The starting design is an antibody Fv that sits across strands, loops and helices of a chromosome segregation ATPase from Nostocales.

Target sequence, possibly a single domain: MQTPESEKTQPQITQSVNGNWYLVSVRAKKRDFFLKYLKLAITQNKLQDLIVAIEIPQASVYEDFVLLNLSNFKAARSELQKIENFQSIERQPLNPEQVSRMLGMV

Starting design: VH: QVQLQESGPGLVKPSETLSLTCTVSGFSKKLLFLHWVRQAPGKGLEWLGVILSDGFTRYNTPFTSRLTISVDTSKNQFSLKLSSVTAADTAVYYCARSKGKLPFHWGQGTLVTVSS VL: EIVLTQSPDFQSVTPKEKVTITCRASQSVDKYLHWYQQKPDQSPKLLIKHASTLESGIPSRFSGSGSGTDFTLTINSLEAEDAATYYCQQSDSWPRTFGQGTKLEIK

Co-folded model of the target and the binder:
Amino acid sequence: MQTPESEKTQPQITQSVNGNWYLVSVRAKKRDFFLKYLKLAITQNKLQDLIVAIEIPQASVYEDFVLLNLSNFKAARSELQKIENFQSIERQPLNPEQVSRMLGMV
Amino acid sequence: QVQLQESGPGLVKPSETLSLTCTVSGFSKKLLFLHWVRQAPGKGLEWLGVILSDGFTRYNTPFTSRLTISVDTSKNQFSLKLSSVTAADTAVYYCARSKGKLPFHWGQGTLVTVSS
Amino acid sequence: EIVLTQSPDFQSVTPKEKVTITCRASQSVDKYLHWYQQKPDQSPKLLIKHASTLESGIPSRFSGSGSGTDFTLTINSLEAEDAATYYCQQSDSWPRTFGQGTKLEIK
């Protein structure tokens, strides 16, 4: 019954409830394609509990990056490496100040 | 290709602050990881720290009290300041850039000698 | 901090021989290990990225292998111009770290 909650788990970027925020690098100019295939993989492989939320920084300097809220980094990285146009994900999560800055909240 | 160029004085007196600037092509368009690395004569490579082009910093533990890395996006530059230097800080200093976990693209390096 | 230990520290090599340099990480770095060549008075030059991917413009006599903790750089049929110091570098975690280097000389 609780299927879309992962899409609504980020009302406050600085207050992650279920996971940590990670910086994901994607291939240049391929962010929209990456997001398309990521969302498809989440649905097809039932990854909603693993990849809890997606945030897309709007400033142009972040155009090749995505923020992901992950419940398990190792498992998520294994799945993300299969997604077309994925490049890398930093192992250490972002702190709340970084997340707020990237999303234009400060 | 991407180019980086270090600049700054080659001689610094003990107890003073070592200050270097790196100019980076294409800097203001995308988030970059901007690194400082040094190499003492006859020694290996030592990572000093990083600044993301949006201002976030992370320093290698031995340098947290002495090192400041800053960025000026309007000039396509980032800078290193290392305070209270000694002869042990004599090294070739490299700037470098990366995107995420990709390999480094290196500047040419500049020798800084700490001597009275 | 992830420590990278290279072997050997130094090797004197005859041209045309095969050279193997190893890099061992104190914990897994997955595939995020890179190899650089550094000649005297020059900046490091990327040879191999992500353990095994040859960088564009690098001669095919260079190859890399490994994942996790054990990595190898191989030079098949050494050339005189390959005399240099070789470094492995991990980019899996902070701080980024380098191996101590392997110096190759030509006999």
């Amino acid at each position: 019954m609780q299927t879309p909650e992962s899409e609504k788990t980020q009302p406050q970027i600085t207050q992650s409830v279920n996971g940590n925020w990670y910086l994901v690098s994607v291939r240049a100019k391929k962010r929209d394609f990456f997001l398309k295939y990521l969302k498809l993989a989440i649905t097809q492989n039932k990854l909603q509990d693993l990849i809890v939320a997606i945030e897309i920084p709007q400033a142009s300097v972040y155009e090749d990056f995505v923020l992901l809220n992950l419940s398990n980094f190792k498992a998520a990285r294994s799945e993300l490496q299969k997604i077309e146009n994925f490049q890398s994900i930093e192992r250490q999560p972002l702190n709340p100040e970084q997340v707020s800055r990237m999303l234009g909240m400060v | 290709q991407v180019q980086l160029q270090e600049s700054g004085p080659g001689l610094v007196k003990p107890s003073e602050t070592l200050s270097l600037t790196c100019t980076v092509s294409g800097f203001s368009k995308k988030l970059l990881f901007l690194h400082w690395v040094r190499q003492a004569p006859g020694k290996g490579l030592e990572w000093l720290g990083v600044i993301l082009s949006d201002g976030f910093t992370r320093y290698n533990t031995p340098f947290t009290s002495r090192l400041t890395i800053s960025v000026d996006t309007s000039k396509n530059q980032f800078s290193l300041k290392l305070s209270s230097v000694t002869a042990a800080d004599t090294a070739v200093y490299y700037c470098a850039r990366s995107k995420g976990k990709l390999p480094f693209h290196w500047g040419q390096g500049t020798l800084v000698t700490v001597s009275s | 901090e992830i420590v990278l230990t290279q072997s050997p520290d130094f090797q004197s090599v005859t041209p045309k021989e095969k050279v193997t340099i190893t890099c061992r990480a104190s914990q897994s770095v997955d595939k995020y290990l890179h190899w650089y060549q550094q000649k005297p008075d020059q900046s490091p030059k990327l040879l191999i990225k992500h353990a095994s991917t040859l960088e564009s413009g690098i001669p095919s006599r260079f190859s890399g292998s490994g994942s996790g903790t054990d990595f190898t750089l191989t030079i098949n049929s050494l050339e005189a111009e390959d005399a240099a110091t070789y470094y492995c570098q991990q980019s899996d975690s902070w701080p980024r770290t380098f191996g101590q280097g392997t110096k190759l000389e030509i006999k």

Binder residues are marked VH or VL, and unmarked ones belong to the target. Numbering runs sequentially along each chain.

The first VH loop lies along the partly acidic stretch from V61 to F65, the second reaches Y62, Q98 and R101, and the third covers Q87 to E90. VL D92 pairs with R77 and R91, and VL R96 with E90. All structures here are computer models, and every effect on binding is predicted from them, not measured. Each mutant is compared with the parent, the best design so far.

Problem: VL K31 has no lasting contact with the target. Is VL K31→H a favourable change?

Solution: It is predicted to be neutral, so the parent stays. Histidine only grazes Q81, probably too lightly to matter.

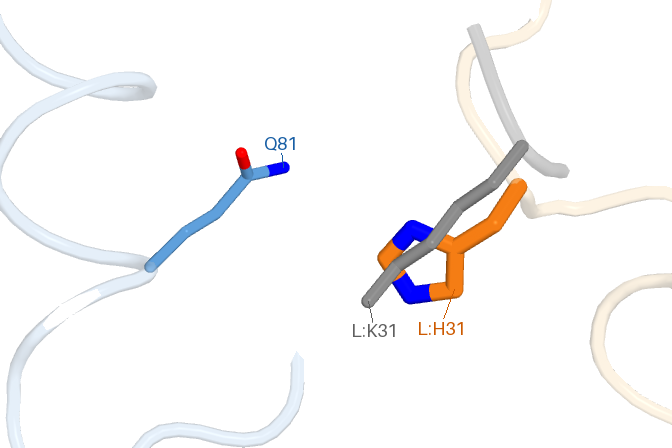
VL K31→H near Q81, with the old side chain in gray, the new one in orange and the target in blue. The close-ups each come from a single predicted structure, whose polar contacts are dashed; the text follows the consensus of the predictions, so the two can differ.

Problem: VH F56 rests against Q98, on a target helix. What happens to binding with VH F56→R?

Solution: Predicted binding deteriorates sharply, and the change is dropped. The mutant cannot be placed reliably, so its contacts are unknown. A flexible cation may be a poor substitute for a flat ring here.

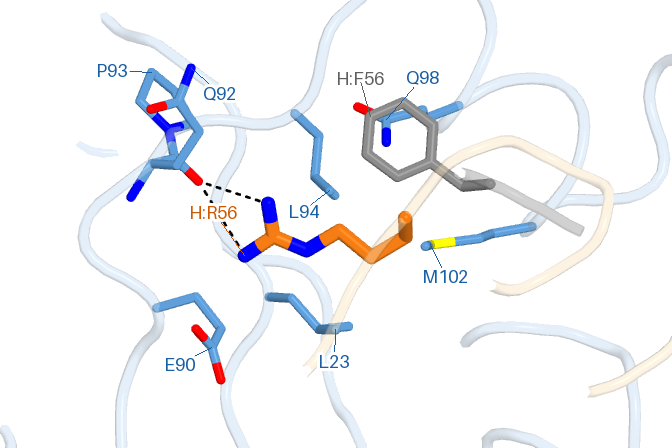
VH F56→R, with target residues including Q92, P93, Q98 and M102.

Problem: VH K30 leans on E63 and forms a salt bridge with D64. If the parent acquires VH K30→V, which way does binding move?

Solution: It is expected to stay flat, and lysine remains. Valine just brushes V61, E63 and D64, which suggests that the salt bridge adds little net benefit.

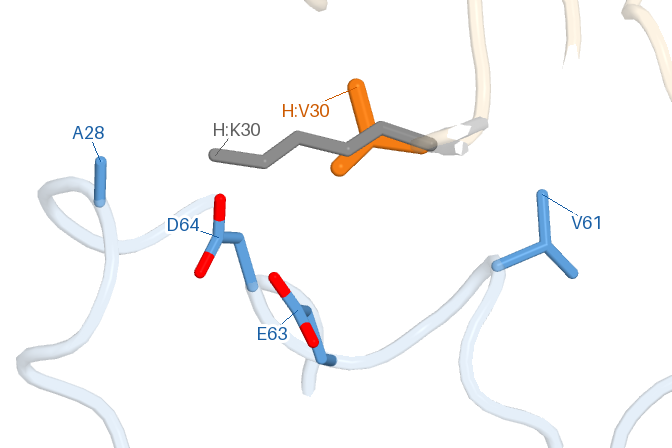
VH K30→V beside A28, V61, E63 and D64.

Problem: VL D92, in the third VL loop, forms salt bridges with R77 and R91. Does VL D92→S favour binding?

Solution: No, the prediction is strongly unfavourable, and aspartate stays. No dependable pose emerges, but a small, neutral serine presumably offers little to replace the charge pairing.

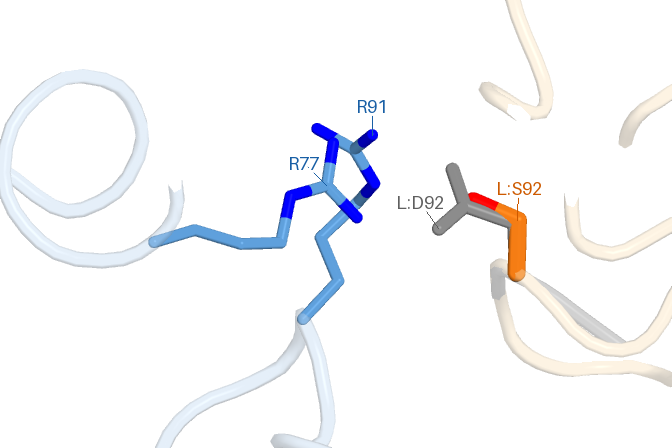
VL D92→S near R77 and R91, with the mutant laid onto the parent's pose.

Problem: VH K101, in the third VH loop, lies against S88, I89 and E90, hydrogen-bonds to the I89 backbone and sits near the positive R77. What does VH K101→P do?

Solution: Predicted binding improves, and this mutant becomes the parent. Proline nestles against S88. VL D30 gains a salt bridge with R77 and VH K99 a hydrogen bond to S25, while VL W94 loses its backbone bond to Q92. Relief from repulsion near R77 probably outweighs the lost contacts.

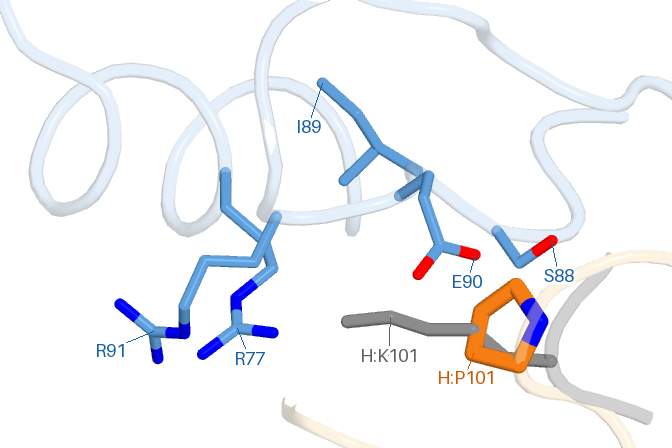
VH K101→P with R77 and the stretch from S88 to R91.

Problem: VL D92 still pairs with R77 and R91. Where would VL D92→W take binding?

Solution: Probably nowhere, by the computation, so the parent is kept. Tryptophan lies against F73 and R91, and its backbone hydrogen-bonds to R91. VL Y32 gains hydrogen bonds to R77 and the I89 backbone, and VL S93 to R91, though VL D30 loses its bond to Q81. The new contacts may offset the missing salt bridges.

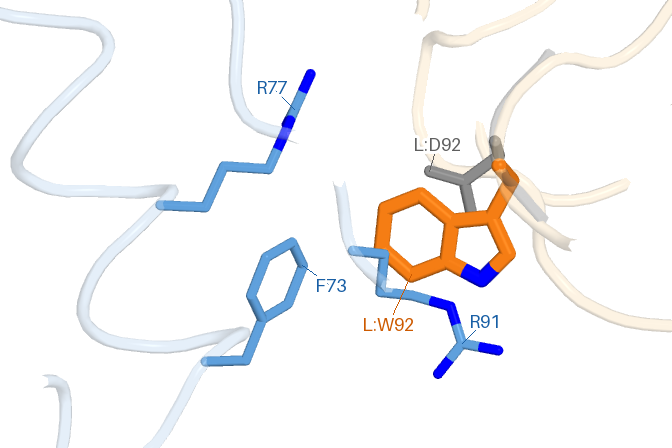
VL D92→W among F73, R77 and R91.

Problem: Is VL D92→Y, replacing the same partner of R77 and R91, a favourable change?

Solution: No, it is predicted to be much worse and is set aside. Tyrosine touches both arginines and hydrogen-bonds to R91, while VH K30 loses hold of E63. An aromatic ring alone apparently cannot make up for the charge.

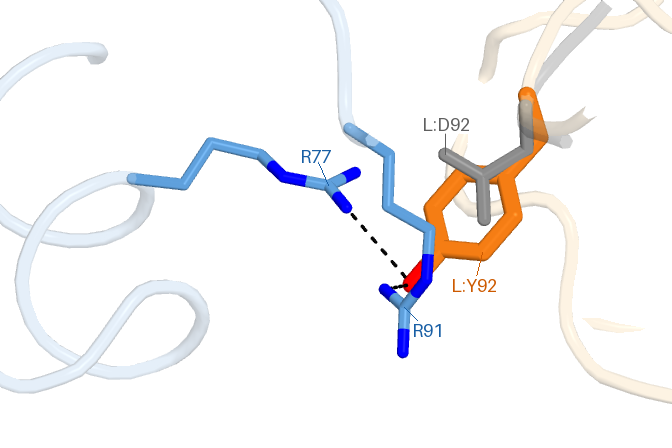
VL D92→Y beside R77 and R91.

Problem: VH G100 makes only glancing contact with E90. What happens when the binder carries VH G100→P?

Solution: Modelled binding improves, and the change is carried forward. The backbone at VH P100 hydrogen-bonds to S25, as VH K99 gives up its bonds to S25 and V26 and VH F33 leaves L23. VH P101 now meets Q87, and VL S93 and VL W94 gain hydrogen bonds to Q92. Swapping flexible glycine for proline may hold the loop in a shape that fits.

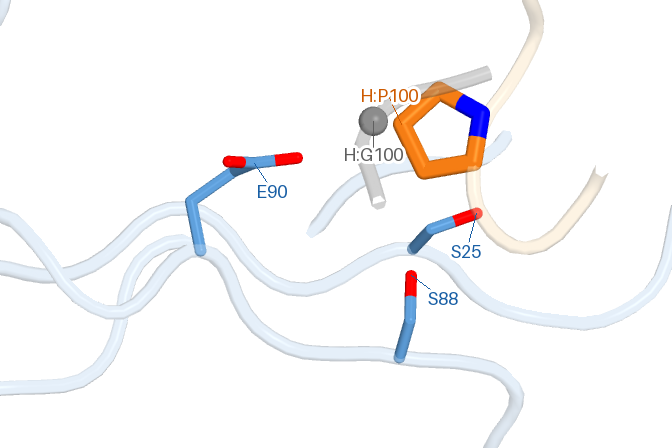
VH G100→P with S25, S88 and E90.

Problem: VL W94 hydrogen-bonds to E90 and rests on Q92, which its backbone also bonds to. With VL W94→F, which direction does binding move?

Solution: Upward, the prediction says, making this the new parent. Phenylalanine keeps just the backbone bond. VH R58 settles against Q92, and VL S93 trades its bond to Q92 for contact with R91. The smaller ring may let its neighbours fit more closely.

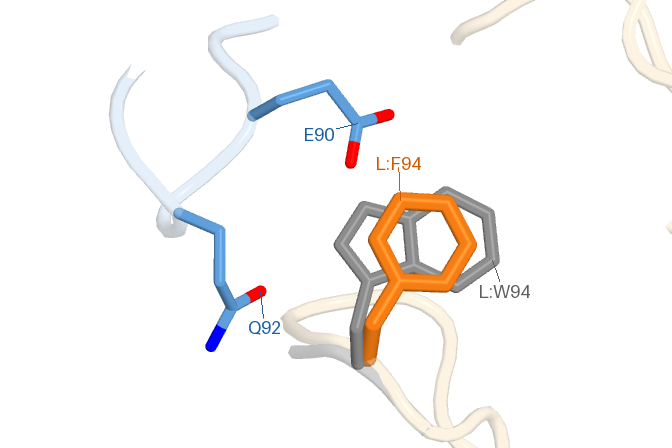
VL W94→F next to E90 and Q92.

Problem: VH F56 still sits against Q98. Is VH F56→L good for binding?

Solution: No, computed binding is far weaker, so phenylalanine stays. Leucine also touches Q98, and the contacts do not explain the drop. With arginine faring badly too, the flat aromatic face may be what counts.

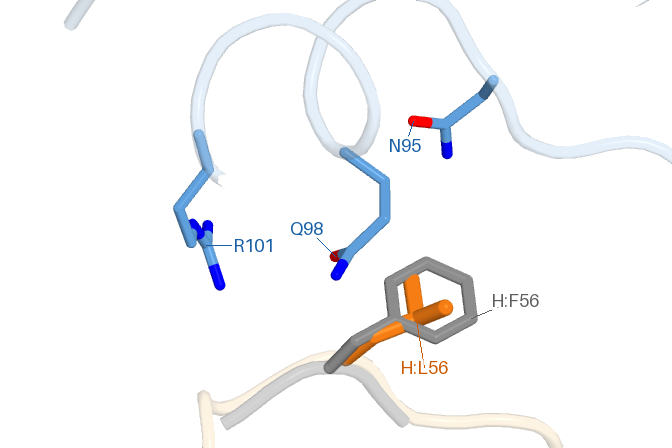
VH F56→L near N95, Q98 and R101.

Problem: VH K29, in the first VH loop, only skims V61. How does binding respond to VH K29→V?

Solution: It is predicted to deteriorate greatly, and the change is discarded. Valine finds no stable partner. VH F33 picks up F65 and VH L52 meets V61 and Y62, but VH K30 loses its salt bridges to E63 and D64. Since replacing VH K30 was neutral earlier, a wider shift of the loop seems likelier to blame than those bridges alone.

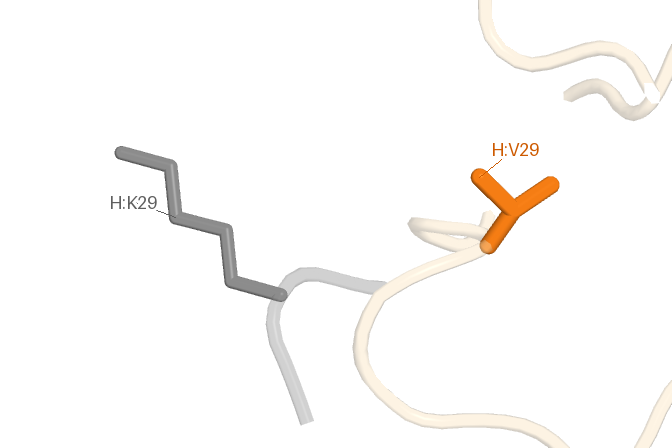
VH K29→V, with the parent laid onto the mutant's pose and no target residue near enough to draw.

Problem: VL D92 bridges R77 and R91 with a short acidic side chain. If it is lengthened by VL D92→E, which way does binding go?

Solution: Downward in the prediction, so the parent stands. Glutamate keeps the salt bridges and presses against R91, while VH D54 loses its backbone bond to R101. The charge is unchanged, so side-chain reach probably matters too.

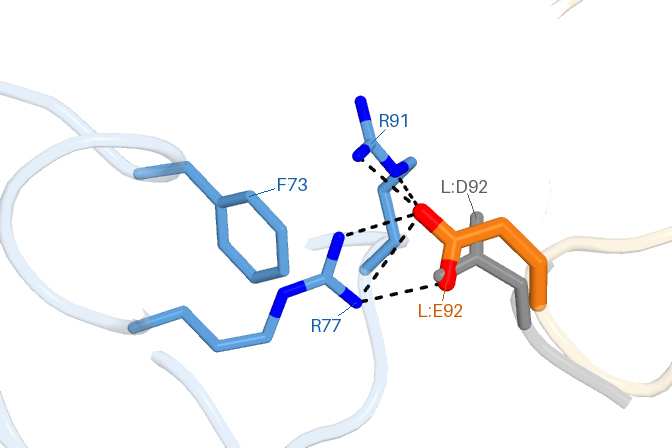
VL D92→E with F73, R77 and R91.

Problem: VH P101 lies against Q87. Would VH P101→G be favourable?

Solution: It is expected neither to help nor to harm, and proline is retained. Glycine's backbone hydrogen-bonds to E90. VH P100 moves its backbone bond from S25 to S88 and leans on S25 and F65, while VH R58 loses its bond to P93. The ring of VH P101 appears dispensable, at least with proline next door.

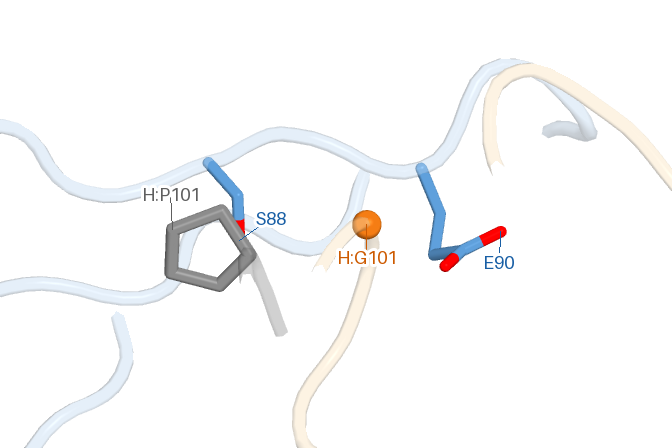
VH P101→G near S88 and E90, with the parent laid onto the mutant's pose.

Problem: VH L32, in the first VH loop, has no consistent target contact. What happens with VH L32→Q?

Solution: Predicted binding improves, and the mutant takes over as parent. Glutamine has no regular partner on the target either, so contacts leave the gain unexplained. An effect on the loop's own shape is possible.

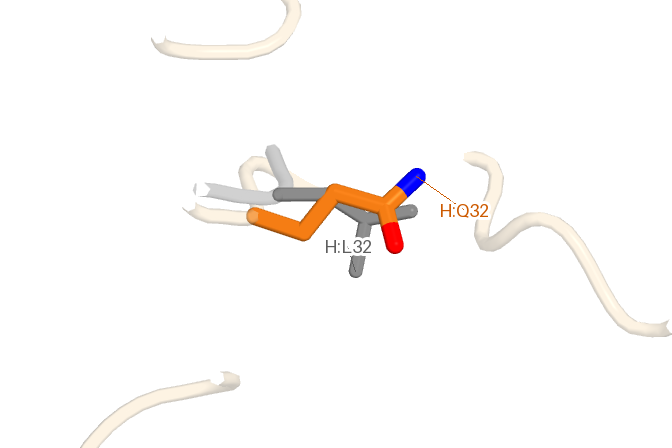
VH L32→Q, with no target residue close enough to show.

Problem: VH P101 still touches Q87. Suppose this parent acquires VH P101→K: where does binding go?

Solution: Steeply downward, by prediction, so proline stays. Lysine again meets S88 and E90 and bonds to the I89 backbone, and VH P100 gains contact with F65. But positive charge returns beside R77, and VL Y32 loses touch with that arginine. Since uncharged proline and glycine both work here, repulsion is the likely cause.

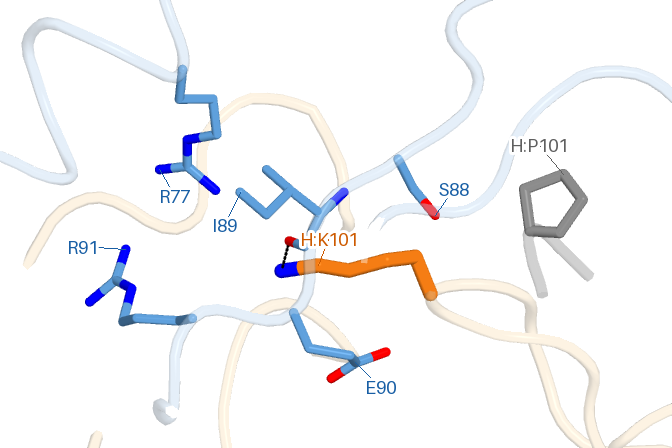
VH P101→K with R77 and S88 to R91, the parent laid onto the mutant's pose.

The best design overall carries VH L32→Q + VH G100→P + VH K101→P + VL W94→F. It is predicted to bind far better than the start, and its interface is modelled with confidence.

Final design: VH: QVQLQESGPGLVKPSETLSLTCTVSGFSKKLQFLHWVRQAPGKGLEWLGVILSDGFTRYNTPFTSRLTISVDTSKNQFSLKLSSVTAADTAVYYCARSKPPLPFHWGQGTLVTVSS VL: EIVLTQSPDFQSVTPKEKVTITCRASQSVDKYLHWYQQKPDQSPKLLIKHASTLESGIPSRFSGSGSGTDFTLTINSLEAEDAATYYCQQSDSFPRTFGQGTKLEIK

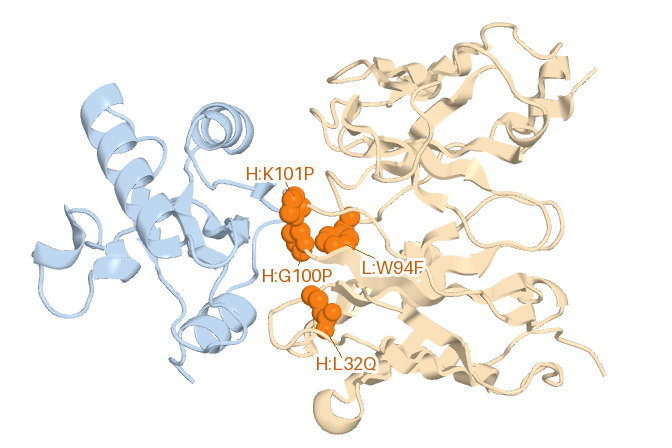
The whole final complex, with the target in pale blue, the binder in pale orange and the changed side chains as orange spheres.

The predictions favour a binder that accommodates the target's R77 and R91. That means aspartate at VL 92, where only tryptophan keeps pace among the alternatives tried, and a compact, uncharged residue at VH 101. They also favour phenylalanine at VH 56 against Q98, proline at VH 100 by S25, phenylalanine at VL 94 by Q92, and glutamine at VH 32. Hydrophobic VH L31 and hydrogen-bonding VH D54 at Y62, along with aromatic VH F33 and positive VL R96 at E90, support the modelled interface but are untested.

VH 30 and VL 31 each tolerate the change tried. The choices predicted to cost binding are lysine at VH 101, arginine or leucine at VH 56, serine, tyrosine or glutamate at VL 92, and valine at VH 29, even though that position hardly reaches the target.